The starting design was a 94-residue minibinder that sat with its third and fourth helices against a DUF2116 family Zn-ribbon domain-containing protein from Arcobacteraceae.

Target sequence: MTNSCQYCSKKIPISKVFCSAECKESFFQKIAISVPKPFVKKLYFFCSEEQKEYEIKTFAQRHNWHEKLVTEKIKELFEEYYQCG

Starting binder: NNSSGESPEAAARRFLSAMRRVARSKLSKKEKIRRADIALSRLVRVMANHSKKPEVIRGGGERISKKFELLIKNGKDRKALLLAEDFVETLFSL

Modelled complex:
């Protein structure tokens, strides 16, 4: 049983998401380019945790991306906007 | 002045003016945070009164208040002002 790399779609072991560190970096850059800043700001300013989960899930499903990876990157983007971390 | 008759636009201008004064001041971090919270609370009250979803506005105020405190505690007054500007912009885009 095999999986497909989330970025390049090559066949990889079922336990992996990416075939390489380069594909992982490229995938997260692809999310960053695709996610509008106003979307991230609205999520973090005005959405409850439940609504935020729903909006991120819907966004990830539209792009056929793993929800957890999208969630992680969106949190990172928001923190970078204001250097809160 | 009585904030119950103030327009959202006027309240936003008053809030940003207050935040600029806080950012320029030589007040302690504790006093800056207190003044920022007062200014934010006044804005939230006006905006909630003009909103069909006041609970969304009040929730936003609570979330952003925590962010102001963190930034001011870390001496990032300019970043706190940028956050205030973005919050106002996002409020008017709802």
């Amino acid at each position: 049983m095999t999986n497909s790399c989330q970025y390049c779609s090559k066949k990889i072991p079922i336990s992996k998401v990416f075939c390489s560190a380069e594909c992982k970096e490229s995938f997260f850059q692809k999310i960053a380019i695709s996610v509008p800043k106003p979307f991230v700001k609205k999520l973090y300013f005005f959405c409850s945790e439940e609504q935020k989960e729903y909006e991120i899930k819907t966004f990830a499903q539209r792009h056929n991306w793993h929800e957890k990876l999208v969630t992680e990157k969106i949190k990172e983007l928001f923190e970078e906007y204001y250097q809160c971390g | 002045n009585n904030s119950s008759g103030e327009s959202p636009e006027a309240a936003a201008r008053r809030f940003l003016s207050a935040m600029r004064r806080v950012a320029r001041s030589k007040l302690s971090k504790k006093e800056k945070i207190r003044r920022a919270d007062i200014a934010l609370s006044r804005l939230v009250r006006v905006m909630a009164n003009h909103s069909k979803k006041p609970e969304v506005i009040r929730g936003g105020g609570e979330r952003i208040s925590k962010k102001f405190e963190l930034l001011i505690k870390n001496g990032k007054d300019r970043k706190a002002l940028l956050l205030a500007e973005d919050f106002v912009e996002t409020l008017f885009s709802l």

The binder's V56, I64, L83, F87, T90 and L91 gathered around two neighbouring rings on a target helix, F45 and F46. Binder D86 formed a salt bridge with target K41 and a hydrogen bond with target Y82, while the end of helix 3 and the following loop reached the target's F78, Q83 and C84.

All structures and effects here came from comparing computed models, and none was measured. Each step applied one or more swaps to the parent sequence, meaning the best design up to that point.

## Step 1: R63K

R63, on binder helix 3, hydrogen-bonded to the backbone of target F45. The R63K variant showed poorer predicted binding and was dropped. It could not be placed reliably on the target, so its contacts were unknown. Lysine kept the positive charge, which suggested that hydrogen-bond geometry mattered more here than charge.

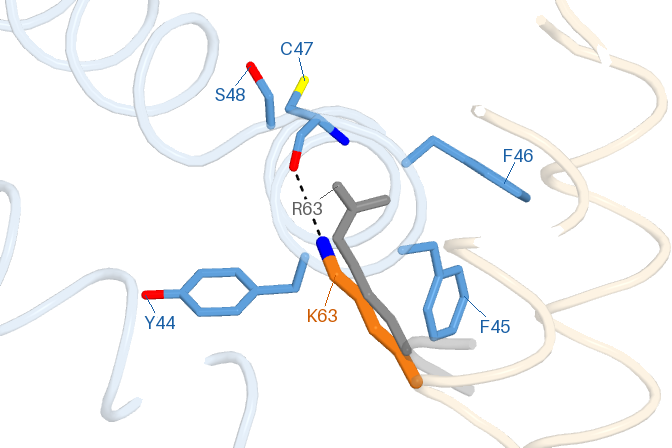
R63K beside target Y44 through S48, with the old side chain gray, the new one orange and target residues blue. In every panel, a dashed line is a polar contact in that particular model; the discussion ignores those that don't recur across predictions.

## Step 2: F87L

F87, on binder helix 4, lay against target F45 and F46. Predicted affinity after F87L stood far below that of the parent sequence. No dependable bound arrangement emerged. Leucine is also hydrophobic, so the trouble may have been how its particular shape fitted against the two rings.

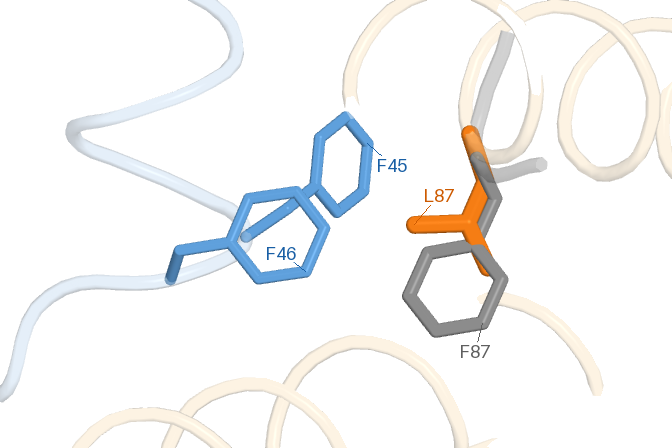
F87L next to target F45 and F46.

## Step 3: G60Y

G60, on binder helix 3, only grazed target F45 and F46. So here was the deal with the G60Y variant: it was predicted to bind far worse. Its position on the target was uncertain. Glycine probably left the clearance that let the helix approach those rings, and tyrosine would have taken up that room.

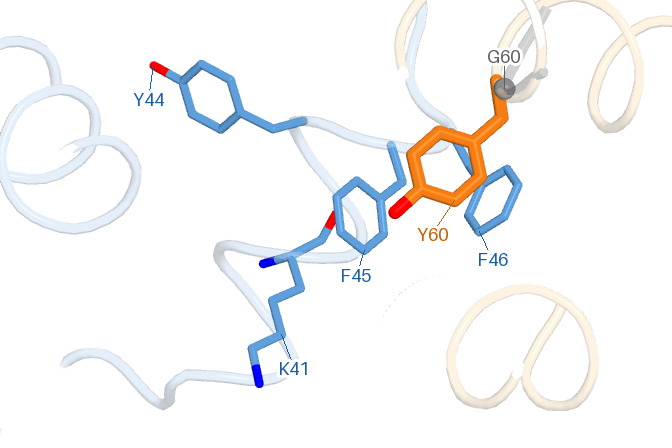
G60Y laid onto the earlier design's pose, with target K41, Y44, F45 and F46.

## Step 4: K67Y

K67, on binder helix 3, rested against target F78. The K67Y variant showed better predicted binding and became the parent sequence. Y67 met the same F78, and a broad ring likely suited that phenylalanine better than a flexible, charged chain. Elsewhere, binder L94 lost its contact with target K42.

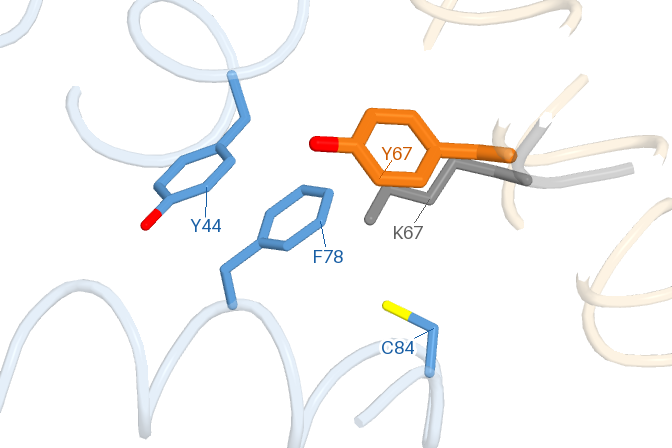
K67Y among target Y44, F78 and C84.

## Step 5: L71Q

L71, late in binder helix 3, touched C84 in a target loop. Modelled affinity after L71Q stood below that of the parent sequence. Q71 merely skimmed target Y82, Q83 and C84. A polar amide was probably a poorer partner than leucine for the fairly nonpolar cysteine.

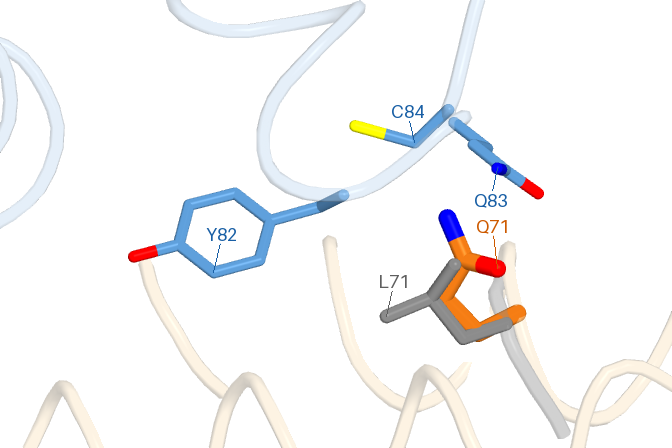
L71Q near target Y82, Q83 and C84.

## Step 6: Y67V

The binder's new Y67 leaned on target F78. With Y67V, the deal was that the design was expected to bind far worse. The modelling gave no trustworthy complex. Valine is short and branches close to the backbone, so it may have fallen short of F78 while also suiting the helix less well.

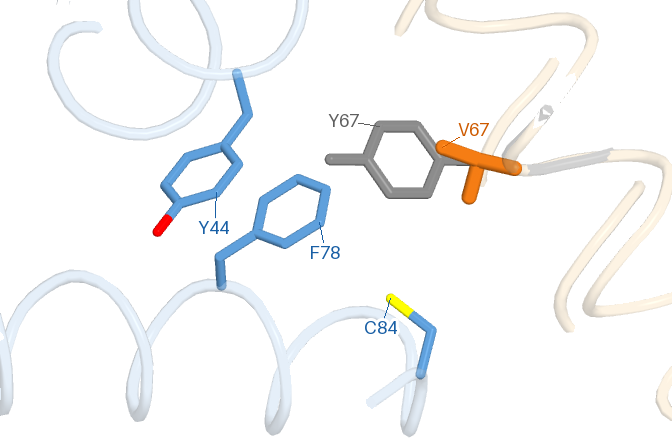
Y67V with target Y44, F78 and C84.

## Step 7: L71Y

This swap put a ring in place of binder L71, the leucine against target C84. The L71Y variant showed poorer computed binding, so leucine stayed. Y71 settled against target Y82 instead, while binder L70 lost target C84 and binder K76 lost its hydrogen bond to the target Q83 backbone. The larger side chain seemed to gain its new contact at its neighbours' expense.

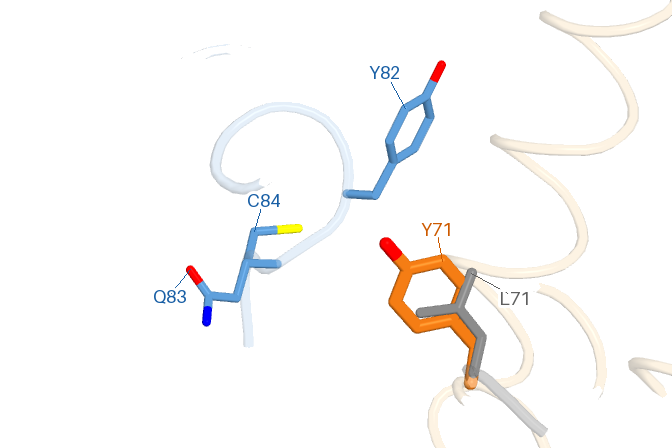
L71Y beside target Y82, Q83 and C84.

## Step 8: R63N

In the parent sequence, binder R63 now hydrogen-bonded to the backbone of target F45 and C47. Predicted affinity after R63N stood about level with that of the parent sequence, and arginine was kept. N63 bonded to the same backbone positions and also nestled against F45. Since neutral asparagine served where lysine had not, suitable hydrogen bonding looked more important than charge.

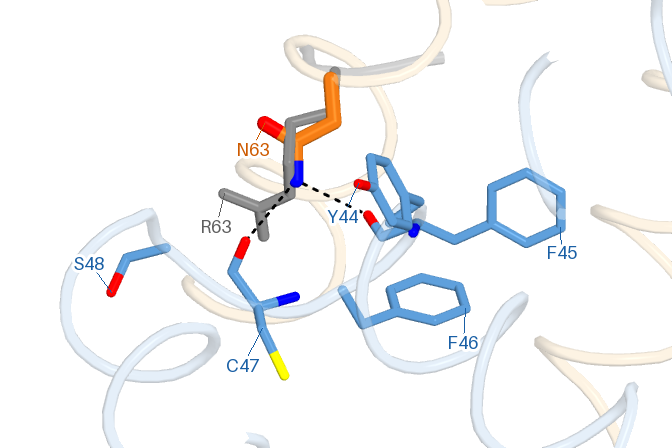
R63N alongside target Y44 through S48.

## Step 9: G59W

G59, on binder helix 3, made only glancing contact with target F45. Here was the deal with G59W: it was predicted to bind worse. W59 reached target F46 and S48, but binder R63 lost its hydrogen bond to the target F45 backbone. The added surface apparently did not pay for disturbing that neighbour.

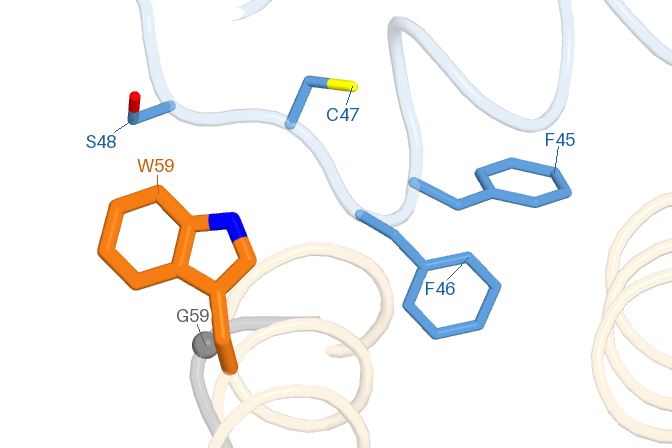
G59W near target F45, F46, C47 and S48.

## Step 10: V56I/L83E

Binder V56, on helix 3, touched target F46, and binder L83, on helix 4, met target F45 and Y82. The V56I/L83E variant showed poorer predicted binding. Its placement was too uncertain to read contacts from. Burying a charged glutamate among aromatic rings was the likelier problem, although neither swap was tested alone.

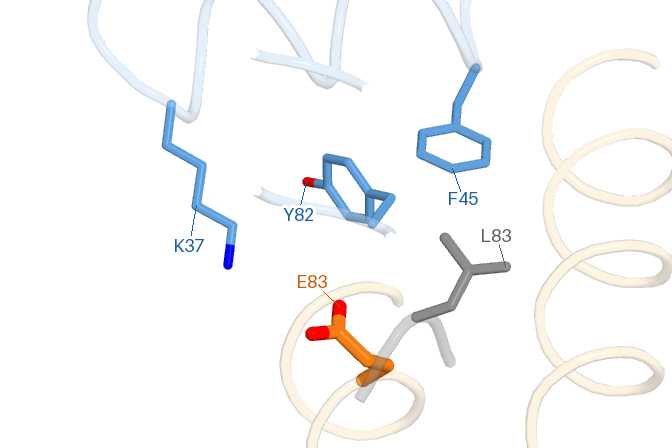
L83E with target K37, F45 and Y82.

## Step 11: K79N

K79, on binder helix 4, lay along target Y82 and Q83. Computed affinity after K79N stood far above that of the parent sequence, and the swap was carried forward alongside K67Y. N79 stayed against Y82 and added a hydrogen bond to its backbone, giving up Q83. The short amide may have seated itself against the end of that target helix more readily than the long, charged lysine.

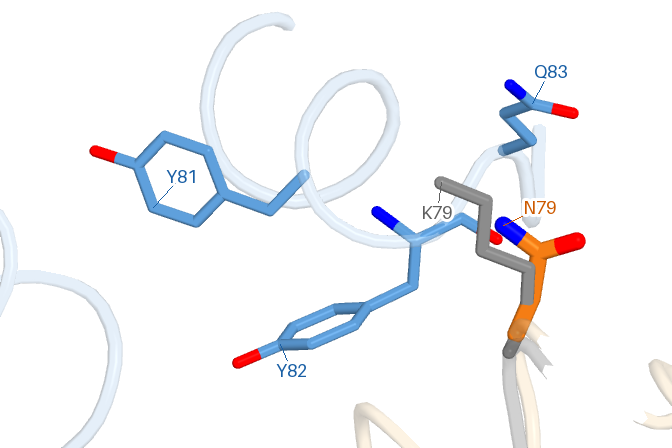
K79N beside target Y81, Y82 and Q83.

## Step 12: D86E/T90V

On binder helix 4, D86 held the salt bridge to target K41 and the hydrogen bond to target Y82, and also touched target F45. Binder T90 contacted target K42, F45 and F46. The deal with D86E/T90V was that its expected binding was far worse. No reliable complex came out. Glutamate's extra length could have misaligned the polar contacts, or threonine's hydroxyl could have been missed, but the pair left the cause open.

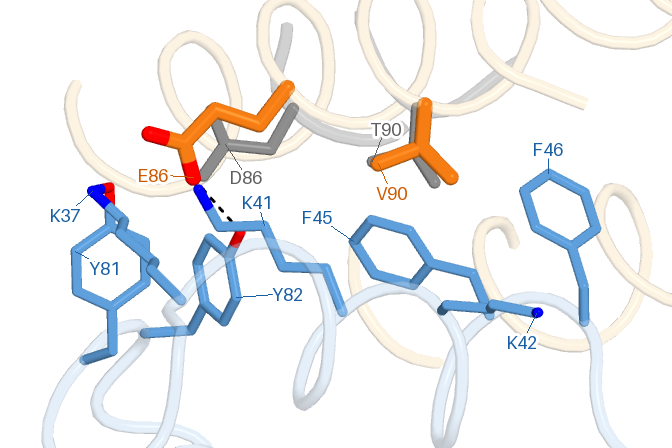
D86E/T90V among target residues including K41, K42, F45, F46 and Y82.

## Step 13: N79Y/L83M

Binder N79 touched target Y82 and bonded to its backbone, while binder L83, a turn along helix 4, sat against target F45 and Y82. The N79Y/L83M variant showed better predicted binding, and both swaps joined the parent sequence.

Y79 gave up the hydrogen bond and lay against target Y82 and Q83. M83 kept leucine's partners and also reached target F78, as suits a longer, flexible side chain among rings. Broader packing may have outweighed the lost bond, though neither swap could be credited separately.

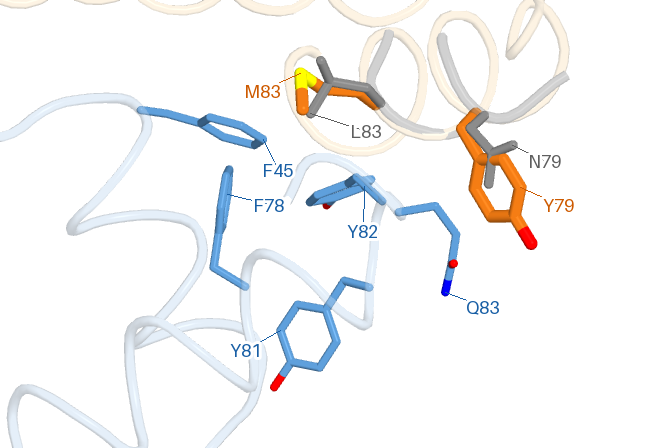
N79Y/L83M with target F45, F78, Y81, Y82 and Q83.

## Step 14: F87G

This swap removed the binder's F87 side chain from its place against target F45 and F46. Modelled affinity after F87G stood far below that of the parent sequence. G87 hardly reached either ring, and binder M83 lost target F78. Glycine probably left a hollow in the hydrophobic centre and may also have loosened helix 4.

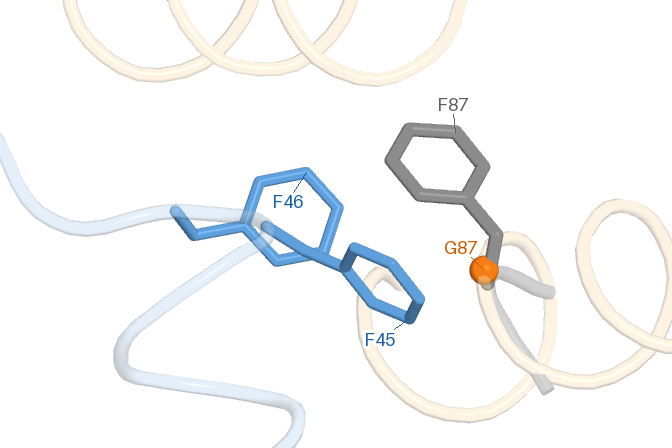
F87G opposite target F45 and F46.

## Step 15: I64G

I64, on binder helix 3, pressed against target F45. So here was the deal with I64G: it was predicted to bind far worse. G64 scarcely met F45. Binder R63 and Y67 now leaned on that ring, and Y67 bonded to the target Y82 backbone. However, Y67 lost target F78 and C84, and binder L71 lost C84 too. The neighbours appeared to shift toward the gap, sacrificing useful contacts.

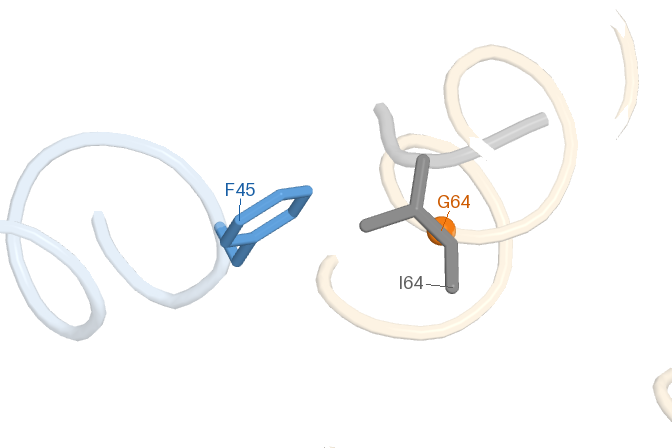
I64G next to target F45.

## Step 16: G60W/Y79L

Binder G60 only brushed target F45 and F46, while binder Y79 covered target Y82 and Q83. The G60W/Y79L variant showed far poorer computed binding. W60 contacted target F46 and bonded to its backbone, but binder V56 lost F46 and binder T90 lost F45. L79 retained only Q83. Tryptophan may have wedged the surfaces apart, consistent with G60Y, though the loss at position 79 could also have contributed.

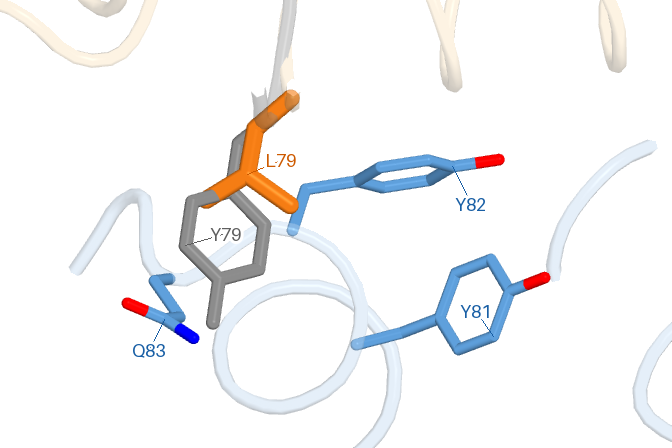
Y79L near target Y81, Y82 and Q83.

## Step 17: L71M/T90Y

Binder L71 met target C84, and binder T90 was tucked against target K42, F45 and F46. Predicted affinity after L71M/T90Y stood far below that of the parent sequence. The variant had no well-defined place on the target. Crowding by tyrosine in threonine's small space was plausible, but a cost from methionine could not be excluded.

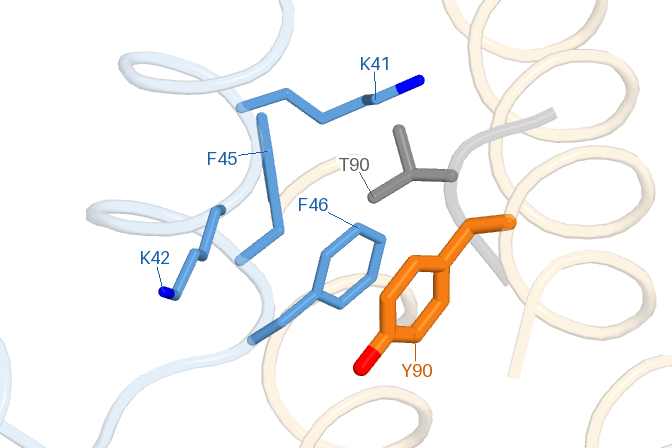
T90Y among target K41, K42, F45 and F46.

## Step 18: K76R

K76, in the binder loop between helices 3 and 4, touched target Q83 and hydrogen-bonded to its backbone. The deal with K76R was that it was expected to bind about the same, so lysine stayed. R76 reproduced both interactions, suggesting that either long, basic side chain could do this job.

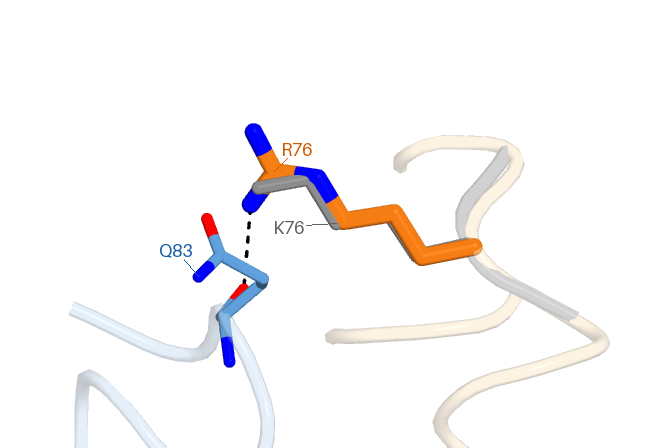
K76R beside target Q83.

## Step 19: K76R/F87V

These swaps changed binder K76, the partner of target Q83, and binder F87, which faced target F45 and F46. The K76R/F87V variant showed essentially unchanged predicted binding and was not carried forward.

V87 kept only F45, and R76 drifted almost clear of Q83. Binder I64 gained target F46, and binder Y67 gained target F45 and a hydrogen bond to the target Y44 backbone. Meanwhile, binder V56, Y67 and M83 lost target F46, C84 and F78, respectively. Repacking may have compensated for the missing ring, but the contacts did not explain why valine was tolerated here when leucine had not been in the starting design.

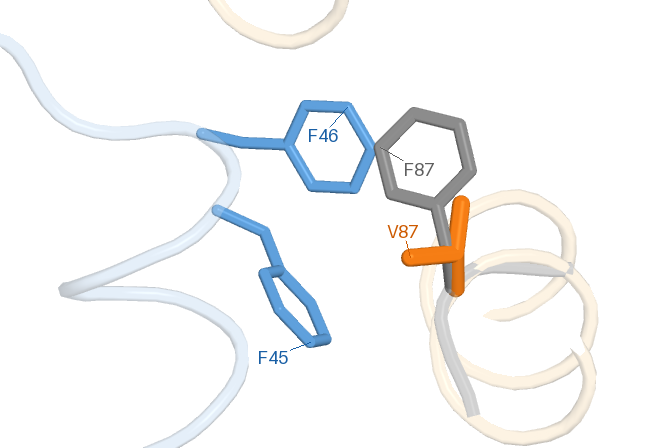
F87V against target F45 and F46.

## What the predictions favored

The best design overall came from step 13 and carried K67Y/K79Y/L83M relative to the start. It was predicted to bind far better than the starting design, and its interface was modelled with confidence.

Final binder: NNSSGESPEAAARRFLSAMRRVARSKLSKKEKIRRADIALSRLVRVMANHSKKPEVIRGGGERISKYFELLIKNGKDRYALLMAEDFVETLFSL

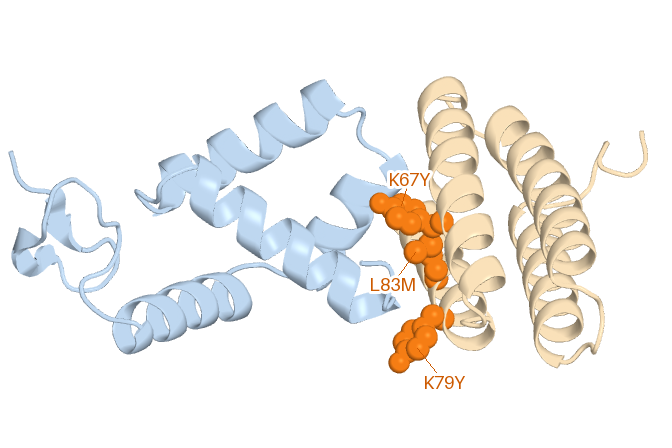
The whole final complex, with the target pale blue, the binder pale orange and side chains that differ from the start as orange spheres.

The predictions favored a close hydrophobic fit around target F45 and F46, extending to target F78 and Y82. On the binder, that meant isoleucine at 64, tyrosine at 67 and phenylalanine at 87, although valine was tolerated there in one repacked variant. Tyrosine at 79 and methionine at 83 did well together, and asparagine at 79 was much preferred to lysine. Leucine at 71 suited target C84 better than glutamine or tyrosine did.

Around that centre, the models favored hydrogen bonds to the target backbone, from arginine or asparagine at binder 63 and lysine or arginine at binder 76. Binder D86, with its polar links to target K41 and Y82, and the compact binder T90 looked worth keeping, though both were changed only in paired swaps. The predictions argued against large rings at binder 59 and 60, against glycine at 64 or 87 and, more tentatively, against a negative charge at 83 among the target's aromatic side chains.